The target is coproporphyrinogen III oxidase from Fusobacterium, possibly a single domain of it: MLKHDFGIIGEKKEVFLEDNLILYMIDSFEWIKTLSGLEENVEKYGLNYHGITYFKGESITKLKNIILHWINIFSLGEDVIELRGMYYINSGKHSYGKYKKKYLIESLEKLVILCEKAEKENKIIKHWGI

The starting binder is a nanobody, numbered sequentially rather than by an antibody scheme: QVQLQESGGGLVQPGGSLRLSCAASGSITIFDSLGWYRQPPGKQREWVATIYKDGSLEYADSVKGRFAISRDNAKNTVYLQMNDLKPEDTAVYYCNAMLGKAVSWGQGTQVTVSS

Structure prediction before any mutation:
Amino acid sequence: MLKHDFGIIGEKKEVFLEDNLILYMIDSFEWIKTLSGLEENVEKYGLNYHGITYFKGESITKLKNIILHWINIFSLGEDVIELRGMYYINSGKHSYGKYKKKYLIESLEKLVILCEKAEKENKIIKHWGI
Amino acid sequence: QVQLQESGGGLVQPGGSLRLSCAASGSITIFDSLGWYRQPPGKQREWVATIYKDGSLEYADSVKGRFAISRDNAKNTVYLQMNDLKPEDTAVYYCNAMLGKAVSWGQGTQVTVSS
Repeated sequence: MLKHDFGIIGEKKEVFLEDNLILYMIDSFEWIKTLSGLEENVEKYGLNYHGITYFKGESITKLKNIILHWINIFSLGEDVIELRGMYYINSGKHSYGKYKKKYLIESLEKLVILCEKAEKENKIIKHWGI
Repeated sequence: QVQLQESGGGLVQPGGSLRLSCAASGSITIFDSLGWYRQPPGKQREWVATIYKDGSLEYADSVKGRFAISRDNAKNTVYLQMNDLKPEDTAVYYCNAMLGKAVSWGQGTQVTVSS
């Protein structure tokens, strides 16, 4: 299970999202133009599941809007939501997690707030999958 | 079902080099990514390098410029060339292969960098 942290470059505050939550949403992140490196300015689409992804400019607004829609989708769920994560080929089993809906939505709301701050201040968001 | 087997680990002096191999029991061309990870003594497993289906490469900052990931599709093998090895590179090294949300892990090979 990876750790997924989002933060504004130059600031200490980080927003944590569960690995299974990231995996559940990850295909929608392919709609976002992202950067693998700031100096090389290597453009791609989506989240580097392992390693670092940067969101800059309009890509932050798109991330925010995608997350807002996921909040609305999860709000339709039961009080406890089961998320299916990675399939482990060696064992033939999926990773599963059961989460309180409120916890998932609160973590997504924290990311929306981070995006709003970065938009307002014209800063860069760094994702870190480790 | 794809099985992965690492080899090439061992004891090496600081500044030395090793090449790790990860042999797959089937075609590696189907996977979205192939990667190397390591677990230092008493620490959690950490990402090292990834080679994607399109040939693009990514490295952890701690190994950039010293390590090189590559693959040989005809041999169904992924490589990690490790140069300028340091004591902090001591770990069990694992390979994996990912397709969508599916992953296969190797069993690991020990690398020890000691003077």

The binder's CDR3 pairs backbone to backbone with a target strand at Y87 and I89. Nearby, a target loop presents N48, Y49, H50 and G51 to the nanobody's framework, CDR2 and CDR3. All structures and binding outcomes here are predictions, with no experimental measurements behind them.

## Round 1: F31V/S104K

Binder F31 in CDR1 grazes target I89, and S104 in CDR3 rests against it. Variant F31V/S104K has a predicted affinity similar to that of the starting design, which remains the current lead. V31 makes no lasting contact, while K104 reaches both I89 and N90, so the changes may be minor or may cancel.

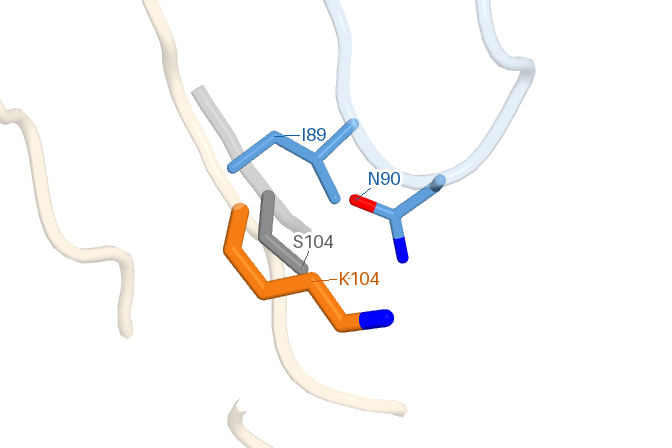
S104K beside target I89 and N90, with the old side chain gray, the new one orange and target residues blue. Only one of the repeated predictions is pictured each time, with dashes for its possible hydrogen bonds; the text follows the consensus of the predictions, so the two can differ.

## Round 2: Y52F

Binder Y52 in CDR2 only brushes target N48 and H50. The prediction is that Y52F reduces binding, and the variant cannot be placed reliably. Only a hydroxyl is removed, which suggests that a polar tip matters here, although the original light contacts do not explain the loss.

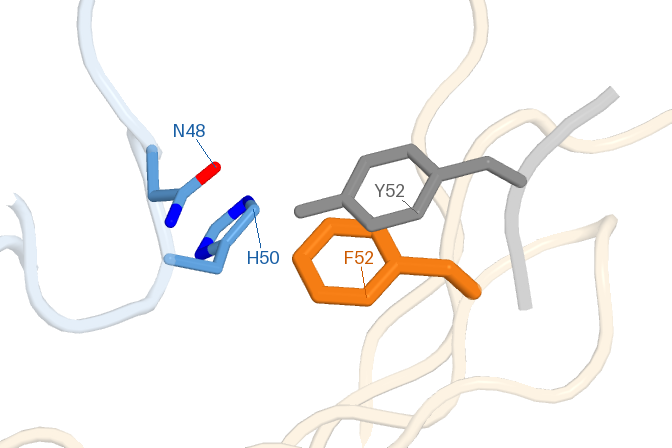
Y52F near target N48 and H50.

## Round 3: K101Y/A102W/S104N

In CDR3, K101 lies against target L23 and hydrogen-bonds to its backbone, while its own backbone pairs with Y87. A102 touches Y87 and I89, and S104 touches I89. The complex bearing K101Y/A102W/S104N is predicted to be far looser than with the current lead. No dependable binding mode emerges. Lost lysine bonding or crowding by the new rings could be responsible.

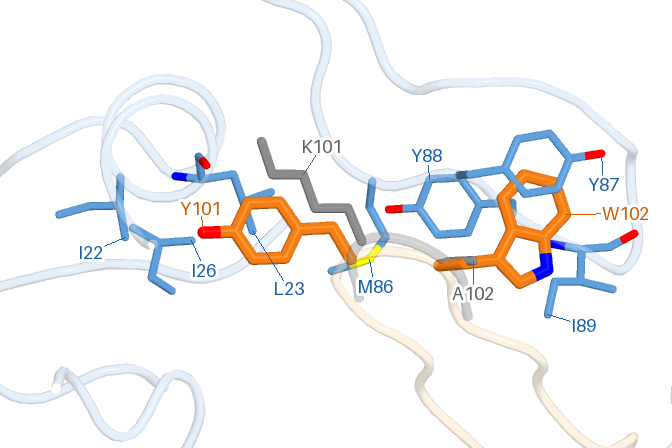
K101Y and A102W laid onto the earlier design's pose, near target L23, Y87 and I89.

## Round 4: Y52K/A102F

Consider Y52K/A102F, which replaces the binder's light touch on target N48 and H50 and its methyl against Y87 and I89. It tends to leave predicted binding alone. K52 hydrogen-bonds to N48 and leans on H50, while F102 keeps alanine's partners. Binder S33 gains a hydrogen bond to H50, and Y37 trades packing against H50 for L2. Position 102 apparently has room for a ring, though the pair brings no net gain.

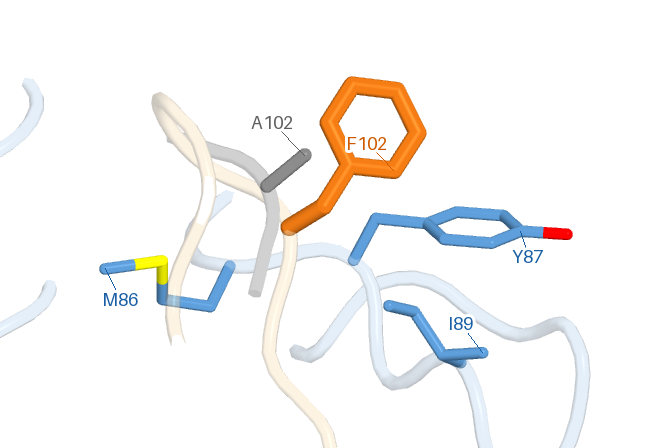
A102F beside target M86, Y87 and I89.

## Round 5: E58Y

Binder E58 in CDR2 hydrogen-bonds to target N48. Variant E58Y has about the same predicted affinity as the current lead. The tyrosine settles against S36 instead, so the bond to N48 seems replaceable.

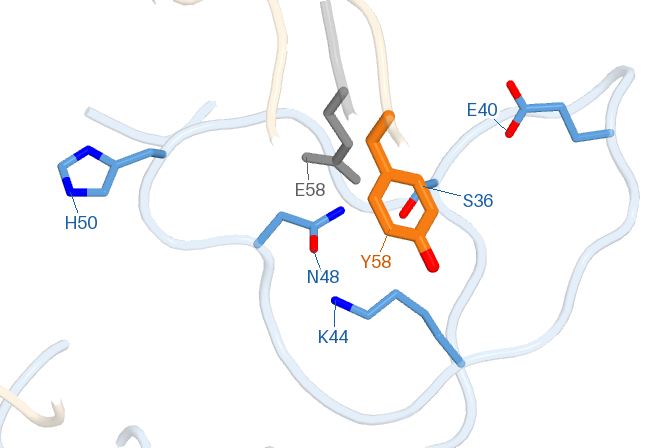
E58Y among target S36, N48 and H50.

## Round 6: Y52Q/K101V/S104F

These mutations alter the binder's contacts with target N48 and H50 (Y52), L23 and Y87 (K101), and I89 (S104). The predicted call is sharply reduced binding, with no trustworthy model of the complex. As in round 3, positions 101 and 104 change together, so their effects cannot be separated.

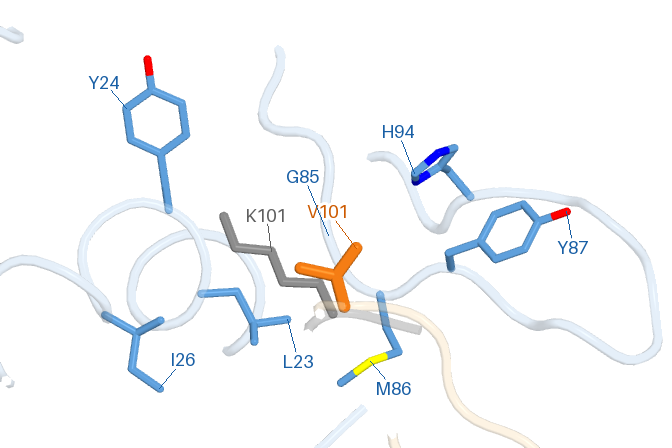
K101V laid onto the earlier design's pose, near target L23, I26 and Y87.

## Round 7: Y52K/E58D/V103I

Binder Y52 skims target N48 and H50, and E58 bonds to N48. V103 in CDR3 sits against M86 and Y88, its backbone paired with Y87 and I89. The complex bearing Y52K/E58D/V103I is predicted to be tighter, and this variant becomes the current lead.

K52 now bonds to N48, while the shorter D58 only grazes N48, G51 and I52. I103 keeps all of valine's contacts. Isoleucine suits a strand and may fill this hydrophobic patch more fully, but its contribution is not isolated.

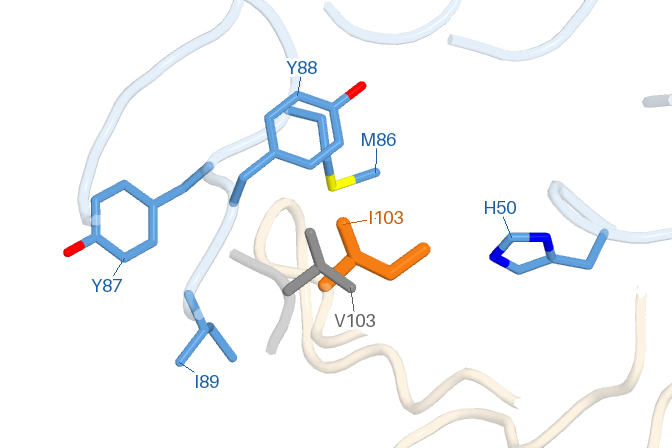
V103I against target M86 and Y88, alongside Y87 and I89.

## Round 8: T50I/K101G

Consider T50I/K101G, where binder T50 in CDR2 rests on target H50 and K101 holds L23. It greatly worsens predicted binding, leaving the pose uncertain. Glycine removes the side chain that reaches L23 and may loosen the paired strand, though isoleucine could also crowd H50.

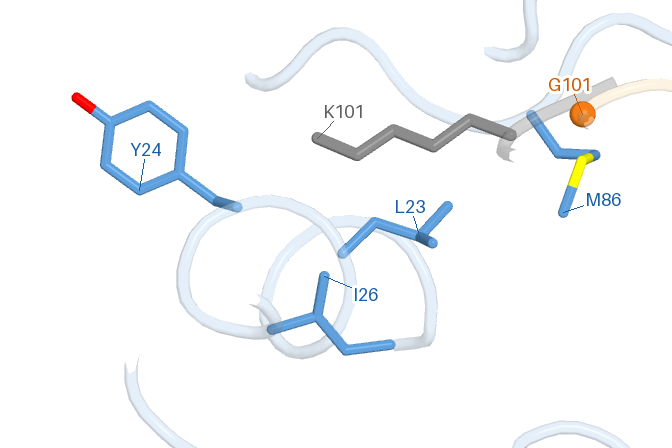
K101G near target L23, Y24, I26 and M86.

## Round 9: S56E/K101I

In the current lead, S56 in CDR2 hydrogen-bonds to target K44, and K101 to the backbone of L23. Variant S56E/K101I has a much lower predicted affinity and no convincing pose. Glutamate might in principle suit K44, but any benefit is hidden in a variant that again lacks K101.

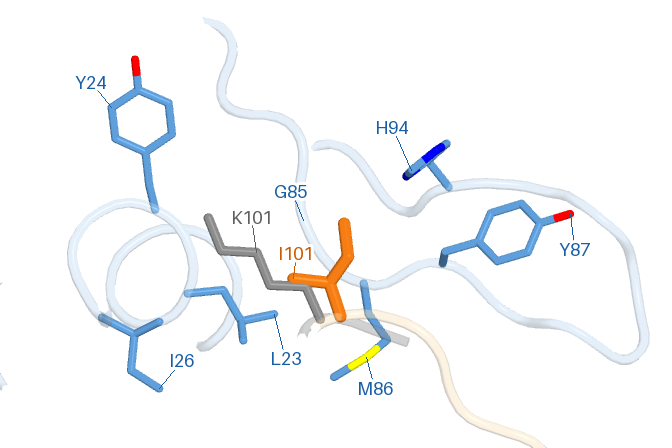
K101I near target L23, I26 and Y87.

## Round 10: K101V

Here only binder K101 changes, the residue touching target L23 and Y87. The prediction is that K101V severely reduces binding, and the complex cannot be modelled with confidence. This mutation is thus sufficient for a large loss. Lysine probably fits because its long chain lies along L23 and delivers an amine to the backbone carbonyl. Valine, isoleucine, glycine and tyrosine all lack that combination.

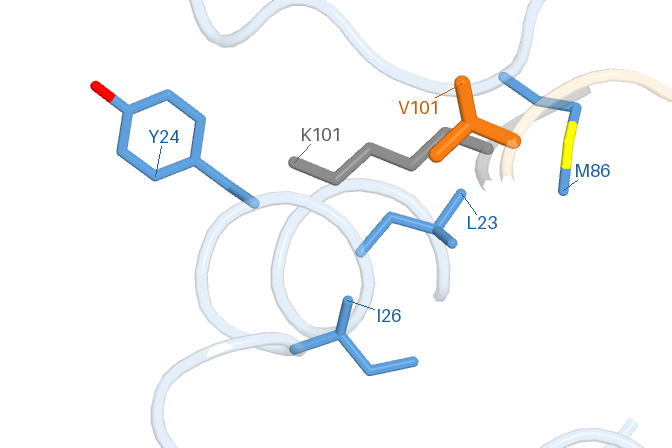
K101V beside target L23, Y24, I26 and M86.

## Round 11: T50P/D54I

Binder T50 contacts target H50, and D54 in CDR2 forms a salt bridge with K44. The complex bearing T50P/D54I is predicted to be looser than with the current lead. P50 scarcely reaches H50 and I54 has no stable partner, although binder Q1 gains packing against I89. Either the lost charge pair or proline's strain on the backbone could account for the decline.

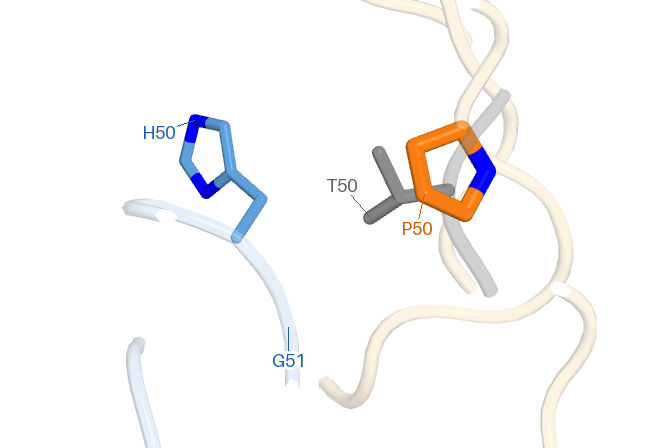
T50P beside target H50 and G51.

## Round 12: K52Y

Consider K52Y, which returns the original tyrosine in place of a lysine bonded to target N48. It improves predicted binding and becomes the current lead. The ring lies against N48, the hydroxyl bonds to the backbone of H50, and binder Q1 picks up packing against I89.

A role for the hydroxyl agrees with round 2. The reversal also implies that round 7 owed its gain to E58D, V103I or both.

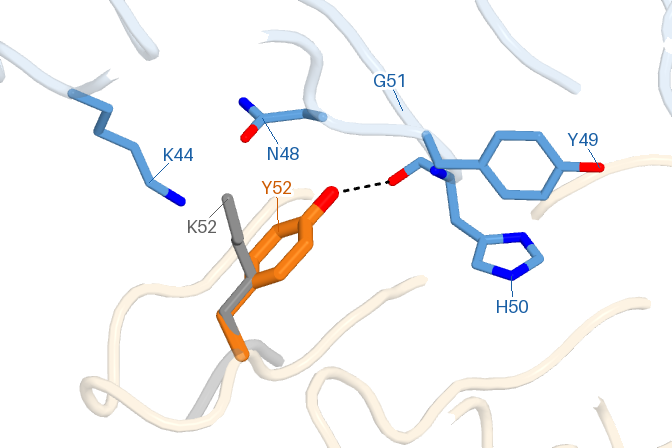
K52Y beside target N48, Y49 and H50.

## Round 13: D58Q/N96Y

Binder D58 now hydrogen-bonds to the backbone of target I52, while N96 in CDR3 hardly reaches H50. Variant D58Q/N96Y has a much higher predicted affinity and becomes the current lead.

Q58 bonds to the backbones of S36 and I52 and nestles against G51 and I52, plausibly because its amide can both donate and accept. Y96 meets H50 with its ring and a hydrogen bond. The gain cannot be divided between them.

Elsewhere, binder Y52 adds a bond to the Y49 backbone, D54 regains its salt bridge with K44, and W105 settles against N90. Binder Y37, W47 and T50 lose contacts with target I130, I52 and the H50 backbone, respectively.

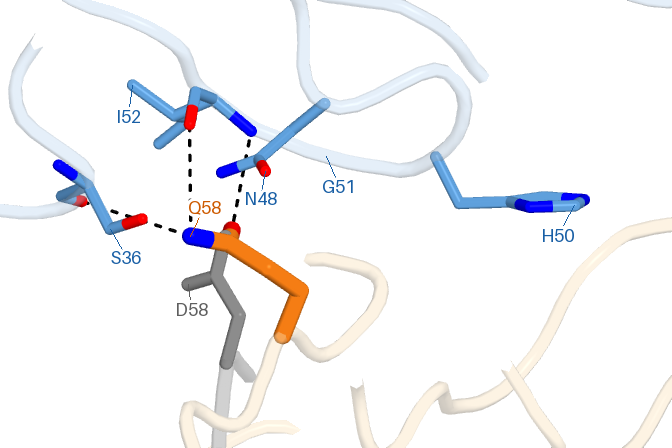
D58Q among target S36, G51 and I52.

## Round 14: Y52V/D54E

Binder Y52 lies on target N48 and bonds to the backbones of Y49 and H50, while D54 pairs with K44. The predicted call for Y52V/D54E is greatly reduced binding. V52 only skims N48, and E54 touches K44 without a salt bridge, although binder T50 gains packing against H50. Valine cannot supply tyrosine's hydrogen bonds, and glutamate may be too long to position its charge.

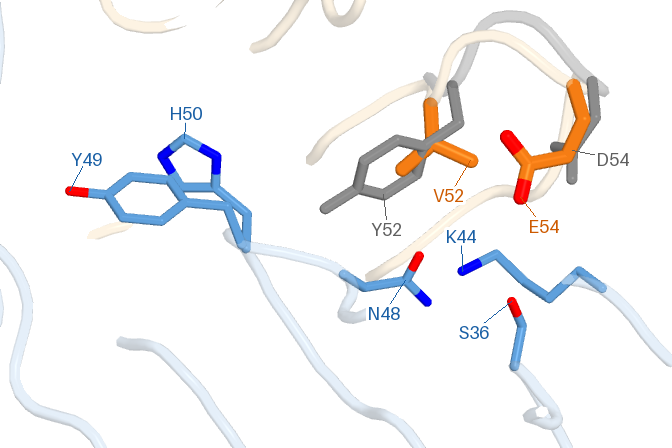
Y52V and D54E near target K44, N48, Y49 and H50.

## Round 15: D54L/M98H

Binder D54 pairs with target K44, and M98 in CDR3 fits against Y49 and M86. The complex bearing D54L/M98H is predicted to be far looser than with the current lead. L54 makes no persistent contact. H98 keeps methionine's partners and also touches and bonds to H50, but binder Y96 loses its own bond to H50. Y52's bond to Y49 and Q58's packing against G51 also disappear. Competition for H50 and the missing salt bridge may both contribute.

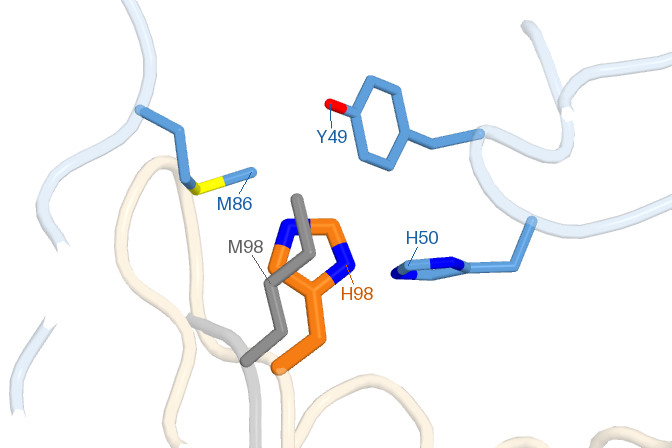
M98H among target Y49, H50 and M86.

## The final design

The best design is the round 13 variant, which carries E58Q/N96Y/V103I relative to the start: QVQLQESGGGLVQPGGSLRLSCAASGSITIFDSLGWYRQPPGKQREWVATIYKDGSLQYADSVKGRFAISRDNAKNTVYLQMNDLKPEDTAVYYCYAMLGKAISWGQGTQVTVSS

Its predicted binding is far stronger than the starting nanobody's, and its interface is modelled with confidence.

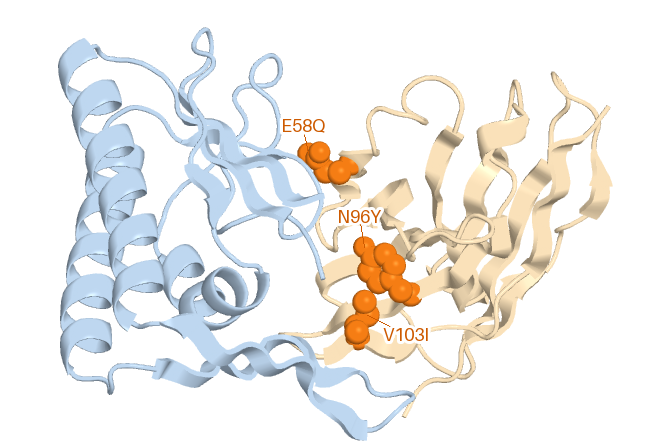
The final complex, with the target pale blue, the binder pale orange and the side chains that differ from the start as orange spheres.

## What the target wants

The predictions favor a CDR3 that pairs with target Y87 and I89, with lysine at binder position 101 reaching L23 and a branched hydrophobic residue at 103 against M86 and Y88. Every variant lacking K101 fares far worse.

Around the target's H50 loop, they favor aromatic side chains that also hydrogen-bond: binder Y52, Y96 and framework Y37, supported by the packing of W47 and M98. Q58 suits the backbone at target S36 and I52, and D54 complements K44. Y52 is supported by single mutations, whereas Q58, Y96, I103 and D54 are supported only in combinations.

The predictions argue against replacing K101 or removing the hydroxyl at 52 and, less certainly, against changing D54 or adding a rival for H50 at position 98.